# Designing a minibinder for RNA polymerase sigma70 factor

The target is RNA polymerase sigma70 factor from Bacilli.

Target sequence: MDKQILQAIRQKQELGVTLLLEHYGGLLNAIVRKYIAGRPQEMEECMADIVVAIWYHIDDFDATKNDFKNWIAVIAKFKAIDRLRKIERQQTTVELPEQLATTQDVELDWHTILRQLPQKEQEIFQKYYFEGLAAKEIAQHYQTKASWVHNKLSRSRQKLRTLFLKDEV

Starting binder sequence: EKEEEEEAAIVFLLFSSEIARAVASGPLSDREIVALALRKFRRKIGSPSPRALFFFSVLVRVFIRILRFERRERRRRRR

Backbone model:
């Protein structure tokens, strides 16, 4: 897993961020929580700072001299301490105006990828992710259980994840 | 738990082009872009868990930072 994360981040693939957070997000969050507990938005900002630091400094990581887990843990600690210092100097409460953004269907990269799924899985994926139907509503459409729909979505996500990681063959 | 994170990652990919355009076209602050993306995520998933919301929010914040930094470094024409 570390090799996949490293390669994706070195190649500036967006999936590298997703893999890093899926595999190490718990570790990084635990470190951040030691310094910034009880401040959810600041923890999210700190996590983003950590990931960005990893993203831009990945070529500084030397696997022959350090363990990747230890390397990212050190970055997380320093970023959490830096964030705590900023919080102690600032009080920032920002209520963002709600902005009605029109949802645009994002069909770009998805058309090629989705065609790799069986037709029924494509339909279920479309209804759930693009049309916003709940699994129960989709299950009613197919006269089945919500658990069946969740199972299909889980399998579809796994297939798409594999295809996305390979990028292009 | 991992299933929720995988779902959030897929939804992020769905919105990534829209997020990129919002960053590029410019009137919204990073916080406003995050708030809008989270609103869309809640509408897409219905009742996402706090864990899924956290994961999605971090993804969006990372992506915005990368897009803004890379624009400064590359100085390419964009439309």
């Amino acid at each position: 897993m570390d090799k996949q994360i490293l390669q994706a981040i070195r190649q500036k693939q967006e999936l590298g961020v997703t893999l890093l957070l899926e595999h190490y997000g718990g570790l990084l969050n635990a470190i951040v929580r030691k310094y910034i507990a009880g401040r959810p938005q600041e923890m999210e900002e700190c996590m983003a700072d950590i990931v960005v630091a990893i993203w831009y400094h990945i070529d500084d990581f030397d696997a022959t001299k350090n363990d990747f887990k230890n390397w990212i843990a050190v970055i997380a600690k320093f970023k959490a301490i830096d964030r705590l210092r900023k919080i102690e100097r600032q009080q920032t409460t920002v209520e963002l105006p709600e902005q009605l953004a029109t949802t645009q269907d994002v069909e770009l990269d998805w058309h090629t990828i989705l065609r790799q799924l069986p037709q029924k899985e494509q339909e279920i994926f479309q209804k759930y992710y693009f049309e916003g139907l709940a699994a129960k509503e989709i299950a009613q459409h197919y006269q089945t259980k919500a658990s069946w729909v969740h199972n299909k979505l889980s399998r579809s996500r796994q297939k798409l994840r594999t295809l996305f990681l390979k990028d292009e063959v | 738990e991992k299933e929720e994170e995988e779902e959030a990652a897929i939804v992020f990919l769905l919105f990534s082009s829209e997020i990129a355009r919002a960053v590029a076209s410019g009137p919204l602050s990073d916080r406003e872009i995050v708030a809008l993306a989270l609103r869309k995520f809640r509408r897409k998933i219905g009742s996402p868990s706090p864990r899924a919301l956290f994961f999605f929010s971090v993804l969006v914040r990372v992506f915005i930072r990368i897009l803004r930094f890379e624009r400064r470094e590359r100085r390419r024409r964009r439309r």

All structures and binding outcomes here are predictions, with no laboratory measurements behind them.

## Trial 1

Binder F55, on helix 3, rests against target T18, L21 and E22. What does the mutation F55W do?

Predicted binding is weaker, so the starting design remains the running best. W55 keeps target L21 but trades T18 and E22 for G25 and M47 as the binder moves. The larger ring may fit this spot poorly.

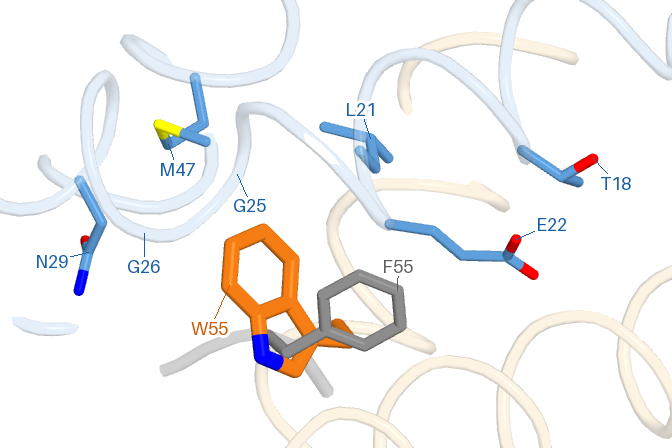
F55W near target T18, L21, E22, G25 and M47, with the old side chain gray, the new one orange and target residues blue. Each close-up shows one of several predicted models, with close polar atoms joined by dashes; a bond that most other predictions lack is treated as absent in the text.

## Trial 2

Binder E5, on helix 1, only grazes target L21 and E22. How does E5V fare?

It ranks higher and becomes the running best. V5 nestles against both target residues in an adjusted pose. Valine probably helps by covering the leucine and removing a negative charge beside the glutamate.

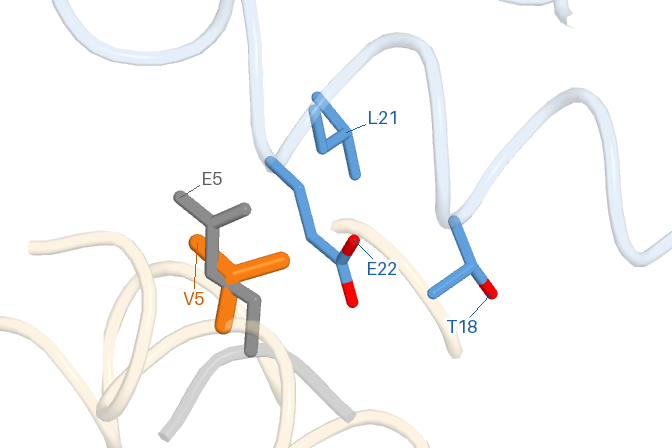
E5V with target T18, L21 and E22.

## Trial 3

Binder E18 (helix 1) and K44 (helix 2) have no consistent partners in the running best. What follows from E18H with K44L?

The pair is predicted to bind worse and is dropped. H18 meets target V106, and L44 meets target W110 and F130, but these added contacts do not explain the decline.

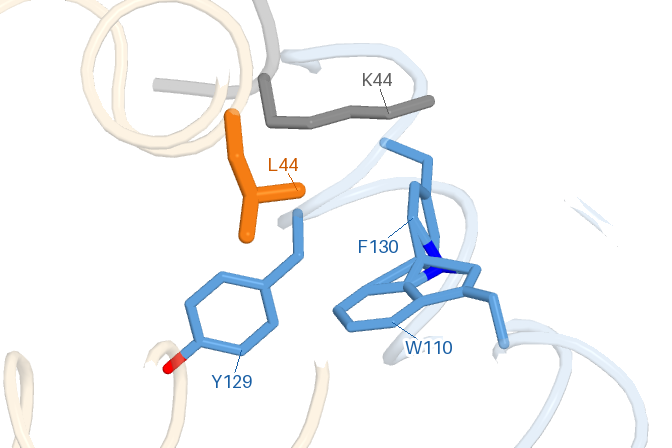
K44L with target W110, Y129 and F130.

## Trial 4

Binder L14 (helix 1) brushes target L160, while binder R21 (helix 1) and L36 (helix 2) make no lasting contact. How do L14F, R21L and L36I compare?

They rank about level with the running best and are not kept. The binder repositions: F14 lies against target F130, I36 skims target Q104, and I10 leaves target F125. Gains and losses may cancel.

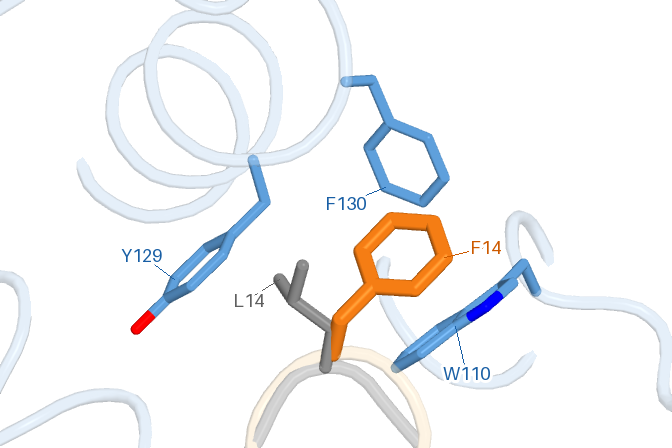
L14F near target W110, Y129 and F130, with the old binder overlaid on the new pose.

## Trial 5

Binder E6 (helix 1) sits near the similarly charged target E22. Binder R65 (helix 3) forms salt bridges with target E45 and D49, touches A48 and V52, and lies near target R83. What do E6R and R65K do?

Predicted binding is stronger, and both are carried forward. R6 forms a salt bridge with target E22, while K65 keeps the old bridges and packing without approaching target R83. Binder R61 also gains target A48. Relief of charge repulsion at either site could explain the result.

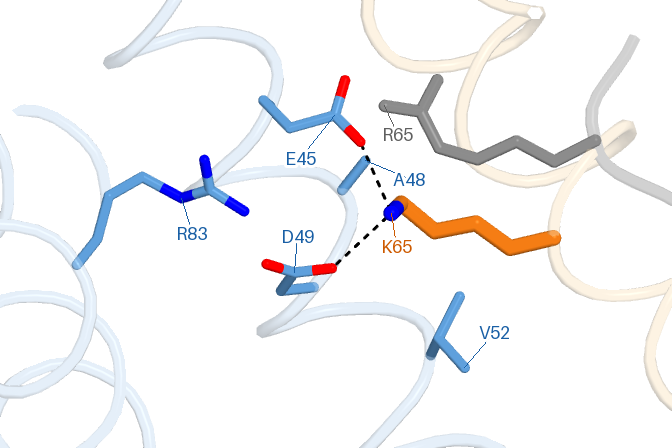
R65K with target E45, A48, D49, V52 and R83.

## Trial 6

Binder K44 (helix 2) lightly touches target L108, and binder V58 (helix 3) sits against target E44 and M47. What happens with K44H and V58D?

The design ranks far lower and is discarded. It cannot be placed reliably on the target, so its contacts are unknown. Aspartate beside target E44 plausibly replaces packing with repulsion, though K44H may contribute.

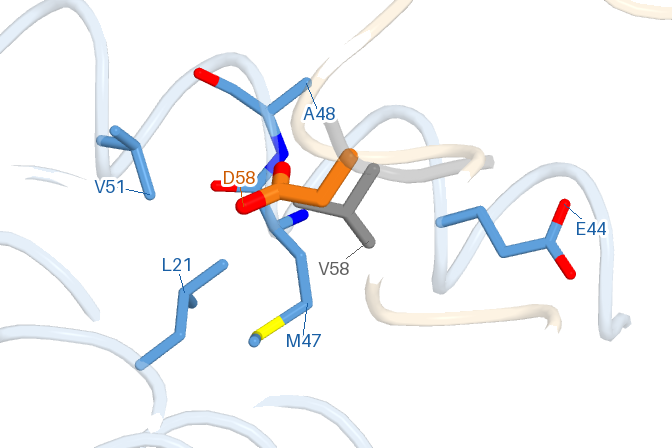
V58D overlaid on the earlier design's pose, near target L21, E44, M47, A48 and V51.

## Trial 7

Binder S16 (helix 1) lacks a regular partner, and binder F69 (helix 3) leans on target Y56. How do S16R and F69R fare?

Together they are predicted to be advantageous and join the running best. R16 forms a salt bridge with target E14, and R69 still lies against target Y56. The new charge pair may outweigh the contacts lost as the binder resettles, including binder E70's hydrogen bond to target Y56, but neither mutation is tested alone.

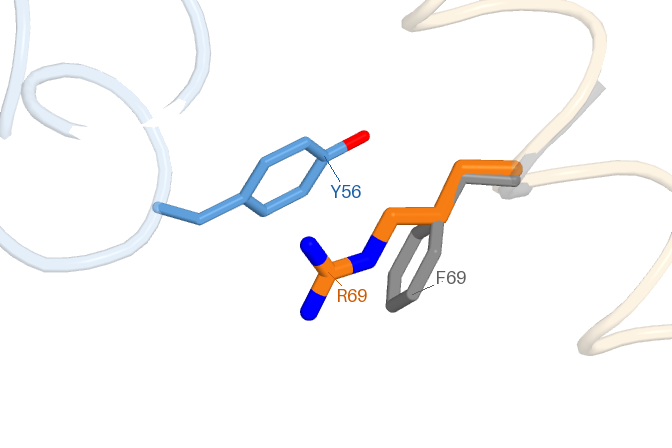
F69R with target Y56.

## Trial 8

On helix 1, binder F12 grazes target E14 and binder R16 forms a salt bridge with it. On helix 3, binder S57 hydrogen-bonds to target E44. What is the effect of F12M, R16I and S57D?

Predicted binding is much weaker, and the running best stands. In an altered pose, M12 loses touch, I16 meets target E14 without a salt bridge, and D57 puts a negative charge beside target E44. Lost polar interactions and added repulsion probably share the blame, despite new contacts elsewhere.

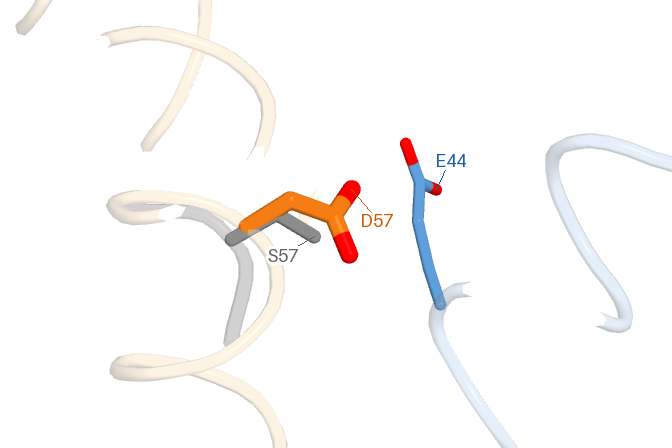
S57D beside target E44, with the old binder overlaid on the new pose.

## Trial 9

On helix 1, binder V5 touches target L21 and E22, and binder A9 touches target T18. On helix 3, binder V62 sits among target V17, A48, V51 and V52. What do V5H, A9S and V62L do?

They are predicted to be very damaging and are rejected. No trustworthy bound arrangement emerges. These small nonpolar residues may occupy spaces that resist extra bulk or polarity, though the three effects cannot be separated.

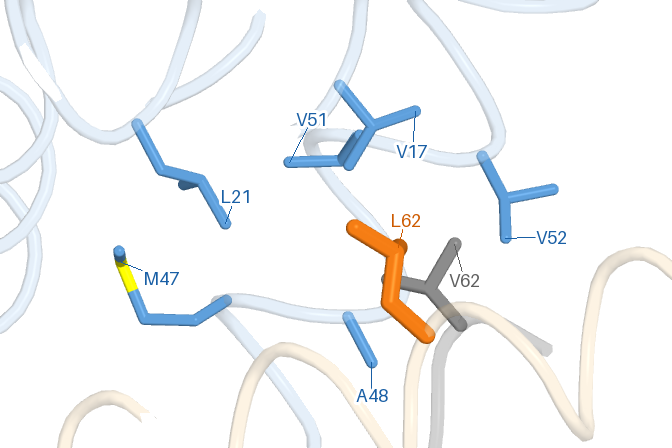
V62L with target V17, A48, V51 and V52.

## Trial 10

Binder E1 hydrogen-bonds to the backbone of target G26, while binder R79, in the opposite terminal loop, has no stable partner. Binder F55 (helix 3) now rests on target G25. How do E1D, F55Y and R79Q compare?

This design ranks better and becomes the running best. As the binder shifts, Y55 contacts target L21 as well as G25, D1 only skims target G25 and G26, Q79 stays free, and V62 loses target V17. Tyrosine may fit where the bulkier tryptophan does not, although the terminal mutations could also matter.

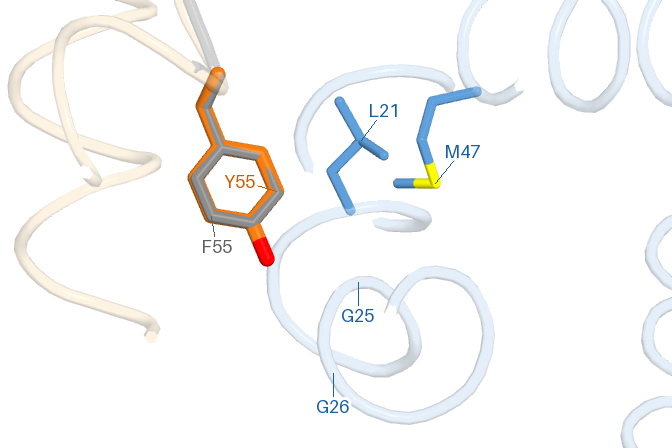
F55Y near target L21, G25, G26 and M47, with the old binder overlaid on the new pose.

## Trial 11

Binder D1, at the chain's tip, brushes target G25 and G26, and binder R69 (helix 3) contacts target Y56. What comes of D1S with R69Y?

Predicted binding is about the same, and neither is adopted. The binder moves and S1 disengages, but Y69 retains target Y56, which seems to accept either a ring or arginine's long side chain.

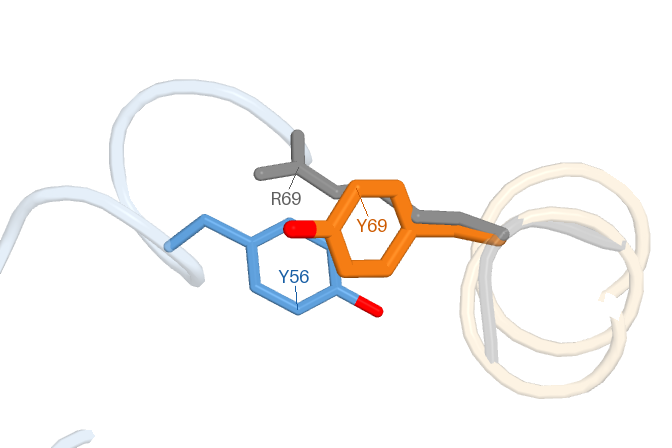
R69Y beside target Y56, with the old binder overlaid on the new pose.

## Trial 12

Binder E18 (helix 1) has no persistent contact with the target. What does shortening it through E18D do?

The mutation is predicted to be tolerated, without a gain, and is not kept. In a changed pose, target R161 forms a salt bridge with D18 and hydrogen bonds with binder S17 and the L14 backbone. These bonds may merely repay the cost of displacing water.

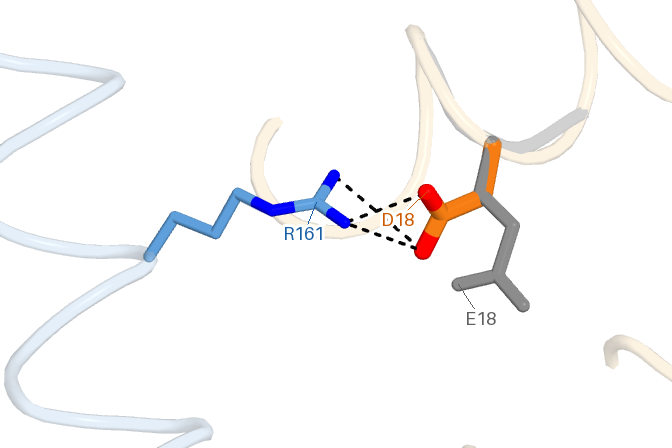
E18D beside target R161, with the old binder overlaid on the new pose.

## Trial 13

Binder S29 lies in a loop without a target partner. How does S29M fare?

It ranks about the same, leaving the running best in place. M29 also fails to engage the target, which probably explains the indifference, although binder L14 and V62 pick up target R161 and V17, respectively.

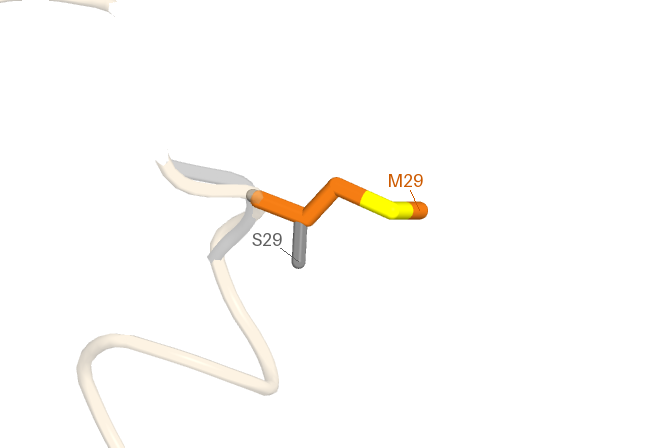
S29M with the old binder overlaid on the new pose and no target residue near enough to draw.

## Trial 14

Binder I10 and L14 (helix 1) and K40 (helix 2) hold no regular contacts in the running best. What follows from I10A, L14A and K40R?

Predicted binding hardly changes, and none is retained. The binder shifts, with all three still unengaged. The large side chains at 10 and 14 contact the target in the starting design but appear dispensable here.

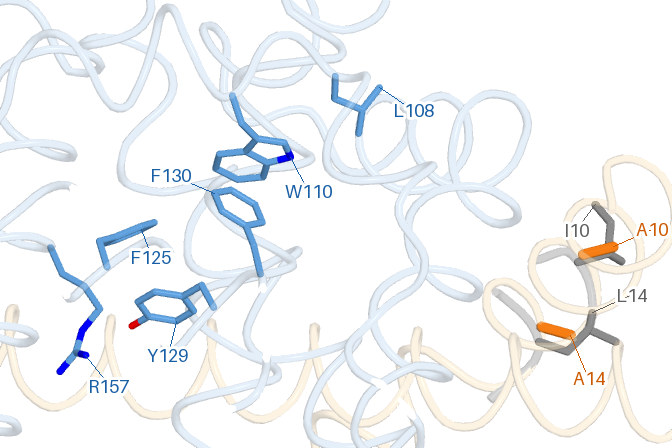
L14A and I10A with target W110, F125, Y129, F130 and R157.

## Trial 15

Binder L13 (helix 1) has no settled partner, while binder F54 (helix 3) lies against target N29, M43, E44 and M47. What do L13I and F54Y do?

The design ranks neither clearly higher nor lower and is set aside. In a new pose, I13 reaches target F125, Y129 and R157, and binder E3 and R6 reach target W110. Y54 hydrogen-bonds to target N29 but loses M47, and binder Y55 leaves target G25. The losses may offset the gains.

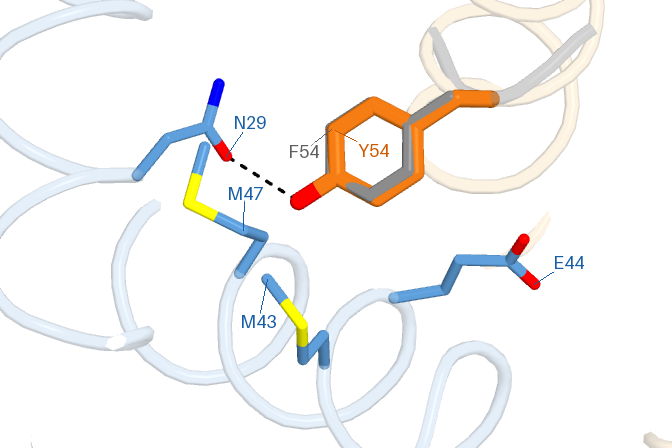
F54Y near target N29, M43, E44 and M47, with the old binder overlaid on the new pose.

## Trial 16

Binder I10 (helix 1) and K44 (helix 2) lack stable contacts. Binder K65 (helix 3) pairs with target E45 and D49 and touches A48 and V52. How do I10A, K44R and K65Q fare?

They are predicted to bind about as well, and the running best is unchanged. A10 and R44 remain free, while Q65 keeps only target V52. The lost salt bridges may be dispensable, or binder R61 may compensate by settling against target E45 as the pose adjusts.

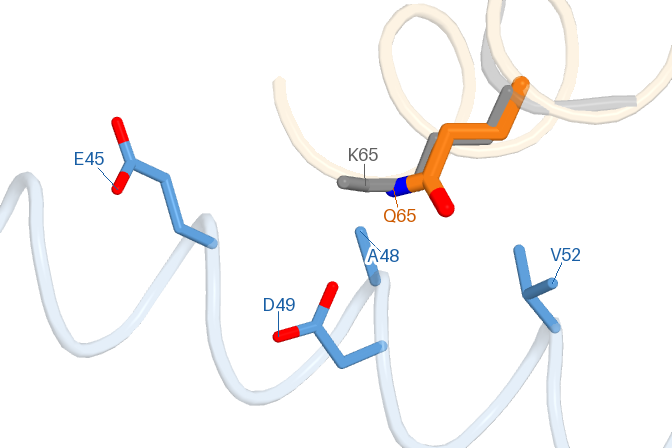
K65Q with target E45, A48, D49 and V52.

## What this target wants from a binder

The overall best design comes from trial 10 and carries E1D, E5V, E6R, S16R, F55Y, R65K, F69R and R79Q. It ranks far higher than the start, with a confidently predicted interface.

Final binder sequence: DKEEVREAAIVFLLFRSEIARAVASGPLSDREIVALALRKFRRKIGSPSPRALFYFSVLVRVFIKILRRERRERRRRRQ

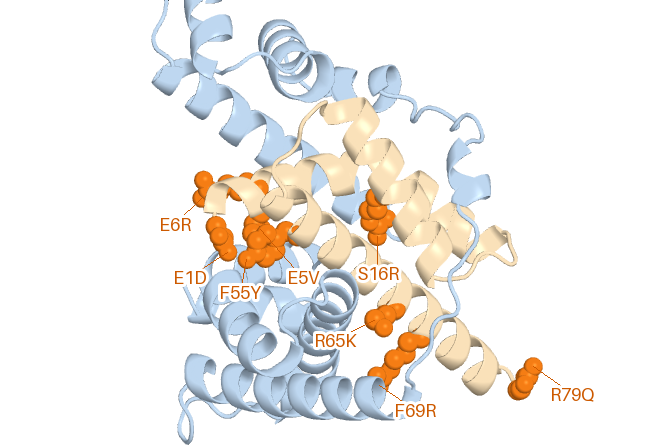
The whole final complex, with the target pale blue, the binder pale orange and side chains that differ from the start as orange spheres.

The predictions favor an interface carried by binder helix 3 and supported by helix 1. Compact nonpolar side chains suit its center: binder V5 against target L21, A9 against target T18, V58 against target M47, and V62 against target A48, V51 and V52. Binder L59, F63 and I66 extend the packing to target L21, E14 and W55, respectively. Phenylalanine or tyrosine suits binder positions 54 and 55, and arginine or tyrosine serves at 69.

Around this center, the predictions favor positive charges or hydrogen-bond donors facing the target's acids: binder R6 toward target E22, R16 toward target E14, and S57 and R61 toward target E44. Binder K65 pairs with target E45 and D49, although its charge appears optional.

The predictions disfavor tryptophan at binder position 55 and glutamate at 5. Combined mutations also warn, less conclusively, against acids at 6, 57 and 58, losing arginine at 16, and adding bulk or polarity at 5, 9 and 62. Extra contacts around target W110, F130 and R161 bring no predicted gain.